# Side-chain replacements in a nanobody against a recombinase domain protein

The target is a resolvase/invertase-type recombinase catalytic domain-containing protein from Alphaproteobacteria.

Target sequence: MAPEHPKSGTTWGYILSAKGRPPAKRQRQDISLHGVVEQVWWDQFEGRTTRPRKHLIQREQLLLALGPGDKVVVAAPECLGLSKSDANWFLTELANREALLLVIAGTIVVDPGGSTRDLAAAVGRFQNKLRT

Starting nanobody, numbered sequentially along the chain: QLQLQESGPGLVKPSETLSLTCTVSGGSTSFSDYEDSWIRQPPGKGLEWIGHIFGGESTFYNPSLKNRVTISVDTSKNQFSLKLSSVTAADTAVYYCARQKIGGGGFSSRGQGTLVTVSS

Backbone model:
């Protein structure tokens, strides 16, 4: 038998530890202060890549665990992905799975089908500021 | 098979210190690979994070409780503990311990919870 799906409305945390993002321990604390989550999925990546999906394995596993009405909690916009296009892809996948997104910094909540353009752009602007 | 079990007094008087222990069994004896946490649920309310100890050494506490919380580890007994000082009726809750592997790829485990009542 396949594993049972989580109950509808399960809350998950996601941490992206990478250059310029808040330290993983801070992201974990921020998620905990927002509310208790069922599990925290956690990626660490150093450097740059044109293949973020190959490196962000926990984010892929989080997407497989999602059911409709679930919520993903992330500490800041820059923790959504390694680039604008990577973050946009992740946001699209959340929407396709009918999941909600909360970005703690700025208290941003995105429901299924809501606009995510500003979040992906914020990740892109963050990357440009790193000057690498 | 990893199991967590909370233990400690179920009744604590106001102004005293709430003290709980979480015993970890059926898994690794190393604390360096884990984040160990305390969570509580007051009656009729949602879950509240109290704090955690990261790798058995680095503690982070909920700022609303920070002056009253101590989390510690006893590696020889495979235990970690919570002390919450100067309790009031507002600290009445079901208390849970939890463990998650650091760096991802692991499942979190949570104990069954223990009710602590703060009353005269």
């Amino acid at each position: 038998m396949a594993p049972e799906h989580p109950k509808s409305g399960t809350t998950w945390g996601y941490i992206l530890s990478a250059k310029g993002r808040p330290p993983a321990k801070r992201q974990r604390q921020d998620i905990s202060l927002h509310g208790v989550v069922e599990q925290v999925w956690w990626d660490q990546f150093e450097g740059r890549t044109t293949r973020p999906r190959k490196h962000l394995i926990q984010r892929e596993q989080l997407l497989l665990a999602l059911g409709p009405g679930d919520k993903v909690v992330v500490a800041a916009p820059e923790c959504l992905g390694l680039s604008k296009s990577d973050a946009n892809w992740f946001l699209t996948e959340l929407a396709n799975r009918e999941a909600l997104l909360l970005v703690i910094a700025g208290t941003i909540v995105v429901d299924p089908g809501g606009s995510t353009r500003d979040l992906a752009a914020a990740v892109g602007r963050f990357q440009n500021k790193l000057r690498t | 098979q990893l199991q967590l079990q909370e233990s400690g007094p179920g009744l604590v008087k106001p102004s005293e210190t709430l003290s709980l222990t979480c015993t970890v069994s059926g898994g690794s004896t190393s604390f360096s690979d884990y984040e160990d946490s305390w969570i509580r649920q007051p009656p009729g309310k949602g879950l509240e994070w109290i704090g955690h100890i990261f790798g058995g050494e680095s503690t982070f506490y909920n700022p609303s409780l920070k002056n009253r919380v101590t989390i510690s580890v006893d590696t020889s007994k495979n235990q970690f503990s919570l002390k919450l000082s100067s309790v009031t009726a507002a600290d009445t809750a079901v208390y849970y311990c939890a463990r998650q592997k650091i760096g991802g790829g692991g499942f979190s485990s949570r104990g069954q919870g223990t009710l602590v009542t703060v009353s005269s």

All structures and binding effects described here are inferred by computation rather than measured.

(1) The first mutant carries Q100L in CDR3, where the glutamine hydrogen-bonds to the backbone of target V40. It is predicted to preserve the affinity of the parent sequence, meaning the best design so far. Leucine rests against V40, and binder F107 and S108 gain contacts with target Q39, perhaps offsetting the lost bond. The replacement is not retained.

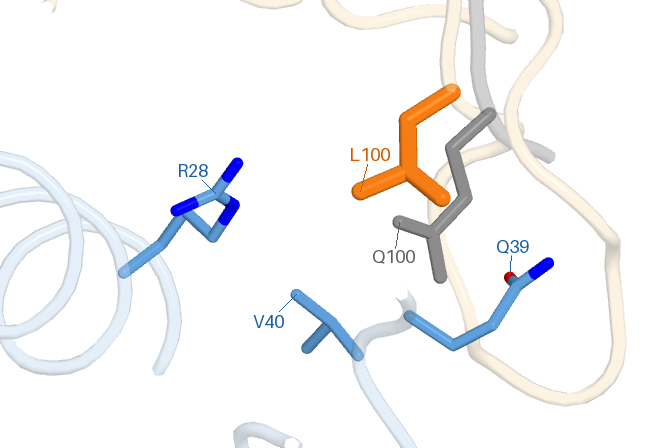
Q100L near target R28, Q39 and V40, with the old side chain gray, the new one orange and target residues blue. Dashes in these pictures mark polar contacts in a single prediction; a bond that most other predictions lack is treated as absent in the text.

(2) F60E replaces a CDR2 ring lying against target K25 and Q29, while Q100Y replaces the glutamine bonded to target V40. Together they likely make a tighter binder, and both enter the parent sequence. E60 hydrogen-bonds to Q29, and Y100 to the backbone of target V37. Either new polar contact could account for the gain.

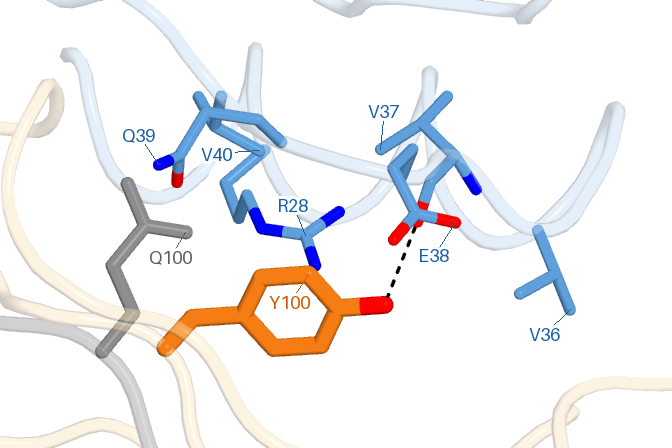
Q100Y near target R28 and V36 through V40.

(3) S58Y removes a CDR2 hydrogen bond to target K25, and G105M alters a CDR3 glycine whose backbone bonds to target V40 and Q58. The computed verdict is a large loss. The mutant cannot be placed reliably on the target, so crowding by either larger side chain is only a conjecture.

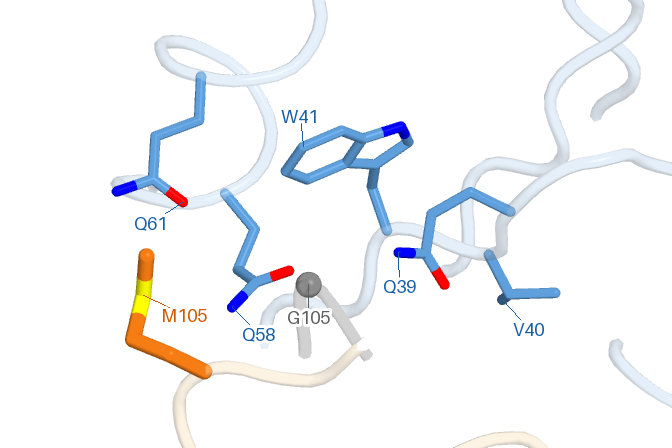
G105M laid onto the parent's pose, near target Q39, V40, W41 and Q58.

(4) The change is G104D, at a CDR3 glycine that grazes target V40, W42 and Q58. The predicted hold on the target is far looser. No dependable binding arrangement emerges, though the loop may need glycine's flexibility or lack room for a carboxylate.

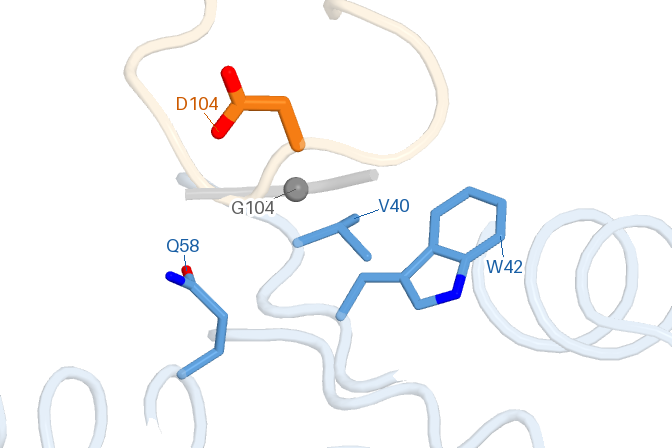
G104D near target V40, W42 and Q58.

(5) If we introduce G103R at the adjacent glycine, which lightly contacts target W42 and Q58, we see much looser modelled binding. The binder's placement is again uncertain, leaving no contacts to explain the result.

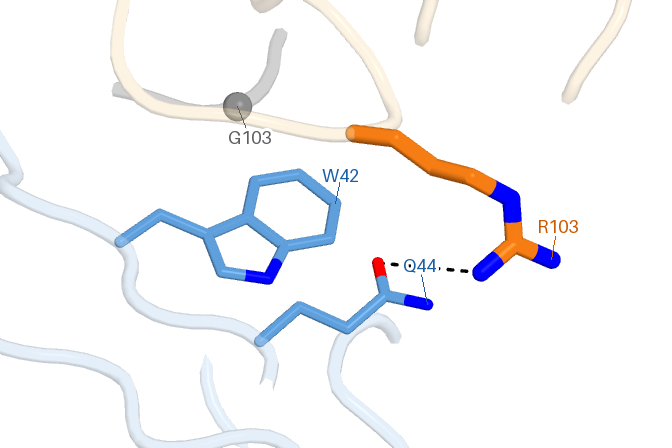
G103R near target W42 and Q44.

(6) F54W enlarges a CDR2 ring that only brushes target W42. Compared with the parent sequence, it is predicted to enhance affinity, and it is carried forward. W54 lies against target K25, R28 and W42, while binder Y100 gains packing with target V37. The broader indole probably spans the gap between the target's long helical side chains and its strand tryptophan.

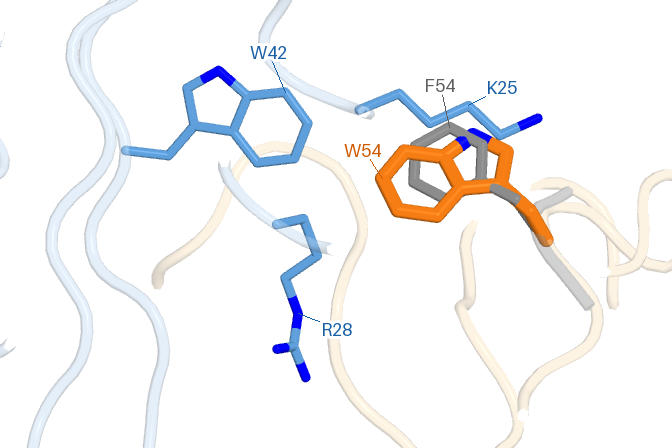
F54W near target K25, R28 and W42.

(7) Y100L removes the tyrosine that rests on target V37 and bonds to its backbone. This likely makes a far looser binder. Leucine contacts target V40 instead, and binder G103 and G105 lose backbone bonds to target Q58, with G105 also releasing V40. Tyrosine's reach and hydroxyl may therefore help seat the whole loop.

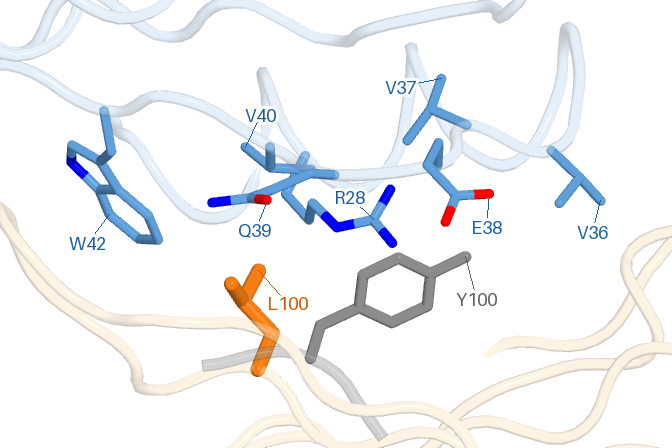
Y100L near target R28, V37, V40 and W42.

(8) For F107L, at a CDR3 residue in marginal contact with target Q39, the computed verdict is neutral, and the parent sequence stands. Leucine finds no lasting partner, suggesting that the ring contributes little to the interface.

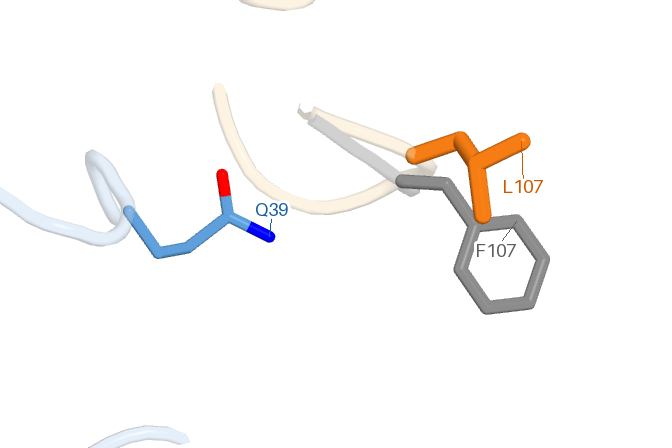
F107L near target Q39.

(9) The change is G103L, where the parent's glycine backbone now hydrogen-bonds to target Q58. The expected hold is much looser. Leucine settles against target W42 and binder G104 bonds to that residue's backbone, but binder G105 loses its bonds to target Q39 and V40. The loop appears to shift along the strand, an unfavorable exchange.

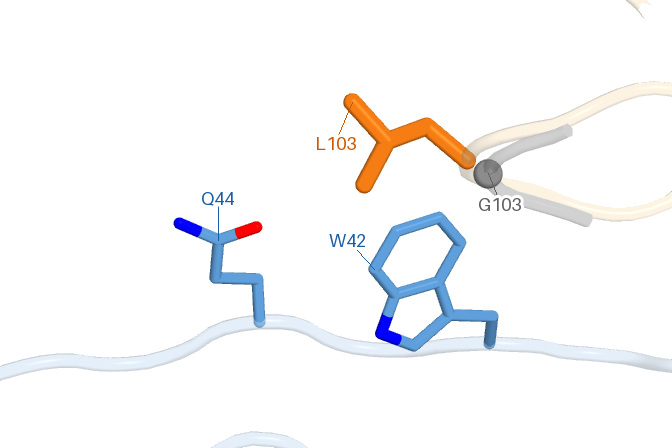
G103L near target W42 and Q44.

(10) S58T alters the serine bonded to target K25, and G104R the glycine skimming target V40, W42 and Q58. With both introduced, we see far looser predicted binding. T58 scarcely reaches K25, and R104 only grazes W42. Binder Y100 loses its packing, and G103 and G105 each lose a backbone bond. CDR3 seems displaced, although the two replacements cannot be separated.

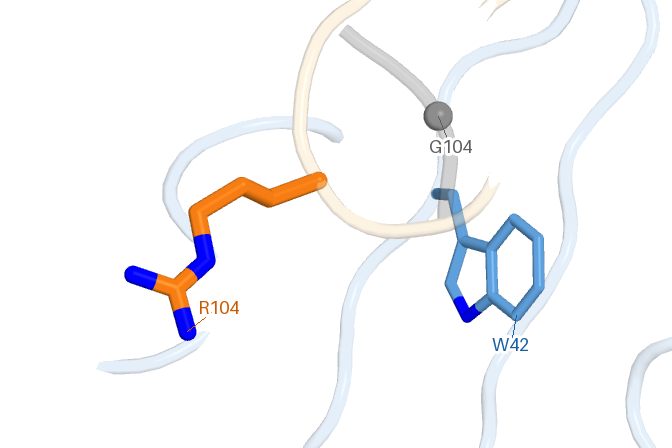
G104R near target W42, with the parent laid onto the mutant's pose.

(11) G103R returns, now in the parent sequence containing W54, where the glycine bonds to target Q58. It is predicted to reduce affinity sharply. Arginine lies along target W42 and hydrogen-bonds to target Q44, while binder G104 pairs with the W42 backbone. These additions apparently cannot repay the loss of binder G105's bonds to target Q39 and V40.

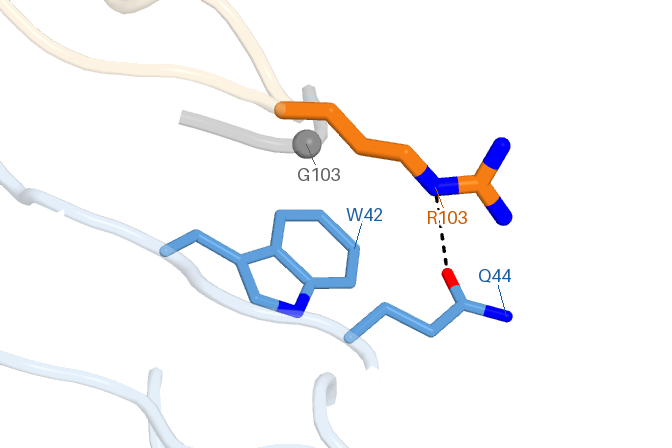
G103R beside target W42 and Q44.

(12) G103Y places an aromatic ring at the same glycine bonded to target Q58, and likely makes a much looser binder. Tyrosine packs against target W42, yet binder G105 loses the same two bonds. Aromatic contact seems a poor substitute for backbone pairing here.

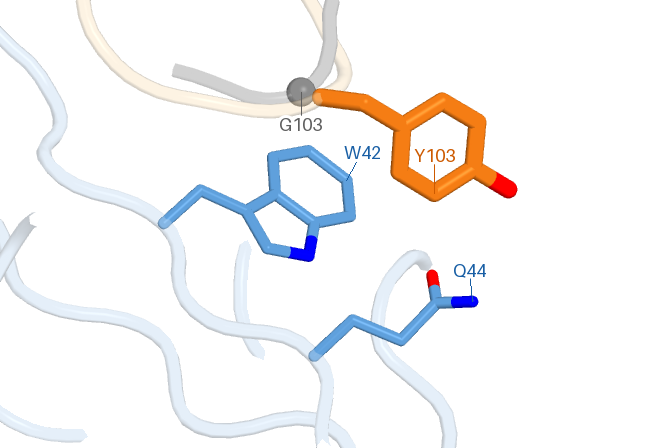
G103Y near target W42 and Q44.

(13) For G104F, at the glycine lightly touching target V40, W42 and Q58, the computed verdict is a large loss. The ring hardly engages W42, binder Y100 loses its packing with target V37, and binder G103 and G105 lose bonds to target Q58 and Q39, respectively. Since aspartate also fares badly, the cause is probably size or backbone geometry rather than charge.

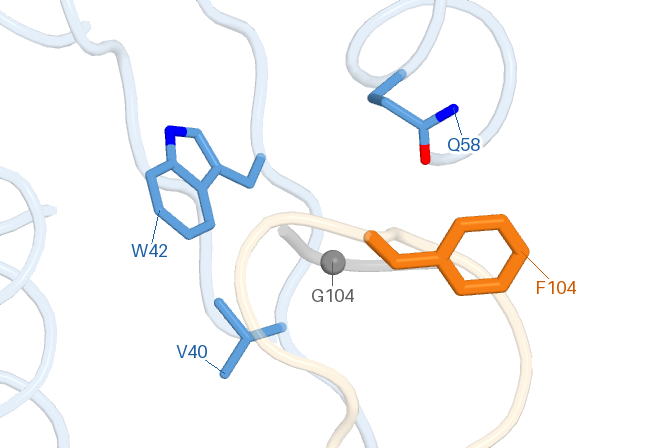
G104F near target V40, W42 and Q58.

(14) The changes are F107R, at the ring grazing target Q39, and S108D, at a CDR3 serine bonded to the backbone of target E38. The modelled hold is far looser. R107 forms a salt bridge with E38, but D108 merely brushes target R28. Binder Y100 moves from target V37 to V40, and binder G103 releases target Q58. Losing the serine's hydroxyl donor may outweigh the new ion pair, although either replacement could be responsible.

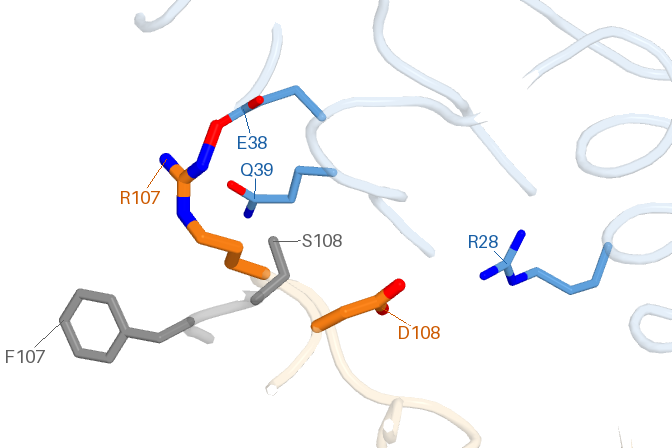
F107R and S108D near target R28, E38 and Q39.

(15) If we introduce G103E at the glycine bonded to target Q58, we see much looser predicted binding. Glutamate makes only glancing contact with target W42, and binder G105 again loses its bonds to target Q39 and V40. Acidic, basic, aliphatic and aromatic residues all share this defect, suggesting that the loop's shape depends on glycine here.

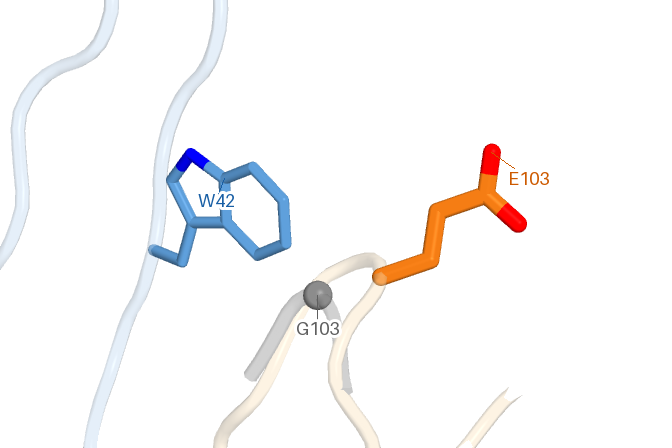
G103E near target W42.

(16) H52W replaces a CDR2 histidine that has no persistent target contact. Compared with the parent sequence, it is predicted to enhance affinity, and it is retained. W52 rests against target R28 and Q29, so the larger ring plausibly fills space beside the helix that histidine leaves open.

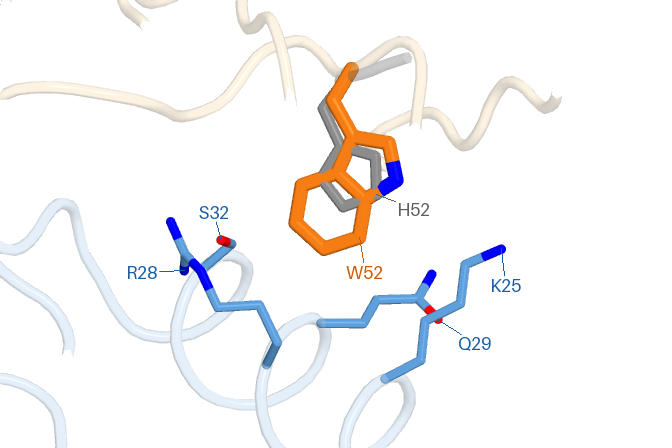
H52W near target K25, R28, Q29 and S32.

(17) W52H and Y100Q restore two starting residues, removing the tryptophan against target R28 and Q29 and the tyrosine against target V37. The pair likely makes a far looser binder. H52 only skims R28, Q100 bonds to and lies against target V40, and binder E60 trades a salt bridge with target K25 for packing with Q29. The earlier single replacements suggest that both reversions contribute.

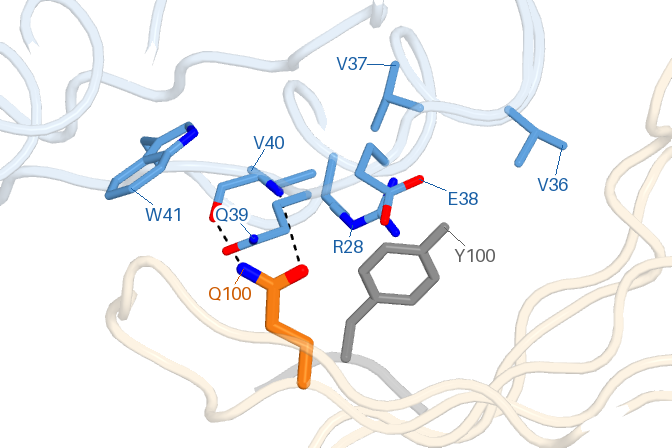
Y100Q near target R28 and V36 through W41.

(18) G106A adds a methyl group to a CDR3 glycine in faint contact with target Q39 and W41. The computed verdict is a large loss. A106 gains a backbone bond to Q39, but binder E60 loses its salt bridge with target K25, and binder G103 its bond to target Q58. Even this small addition may shift how the nanobody sits.

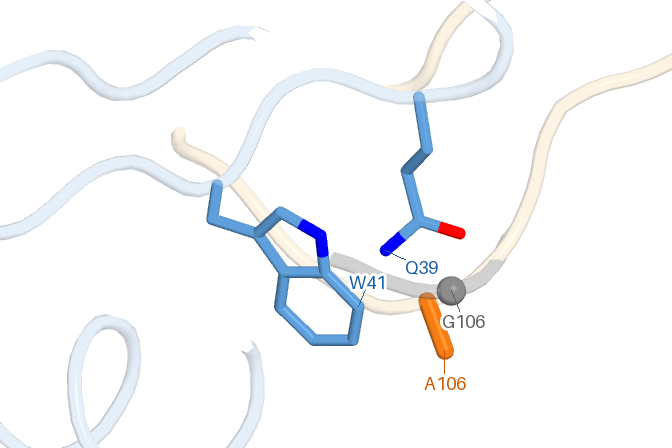
G106A near target Q39 and W41.

The best design combines H52W, F54W, F60E and Q100Y. It is predicted to bind far better than the starting nanobody, with moderate confidence in the modelled interface.

Final sequence: QLQLQESGPGLVKPSETLSLTCTVSGGSTSFSDYEDSWIRQPPGKGLEWIGWIWGGESTEYNPSLKNRVTISVDTSKNQFSLKLSSVTAADTAVYYCARYKIGGGGFSSRGQGTLVTVSS

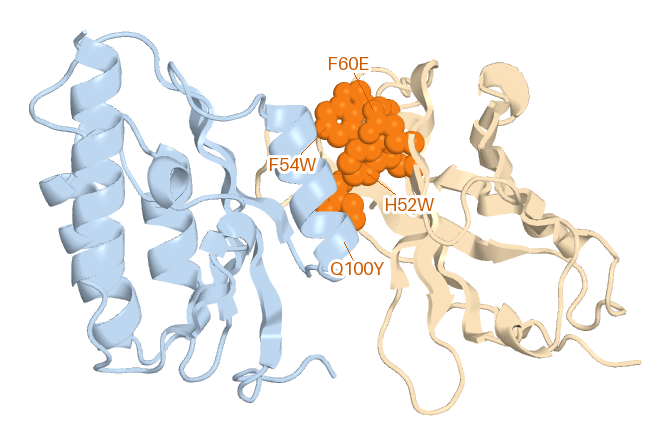
The final complex, with the target pale blue, the binder pale orange and the side chains that differ from the start as orange spheres.

Against this target, the predictions favor large aromatic side chains at binder positions 52 and 54, where tryptophans cover target K25, R28, Q29 and W42. Binder E35 and E60 supply acidic partners for target R28 and K25, and binder S58 adds a hydrogen bond to K25, though none of these three is tested alone. The unchanged framework provides nonpolar contacts, with I39 and L47 against target V36, and W49 and P63 against target L33.

In CDR3, the predictions favor tyrosine at position 100 to engage target V37, and are consistent with keeping S108 bonded to the backbone of target E38. Position 107 tolerates leucine. Binder positions 103 to 106 are best left as glycines, allowing backbone bonds to target Q39, V40 and Q58, although the evidence at 105 comes from a double mutant. The main thing to avoid is adding side chains to this stretch, even when they offer new packing or hydrogen bonds.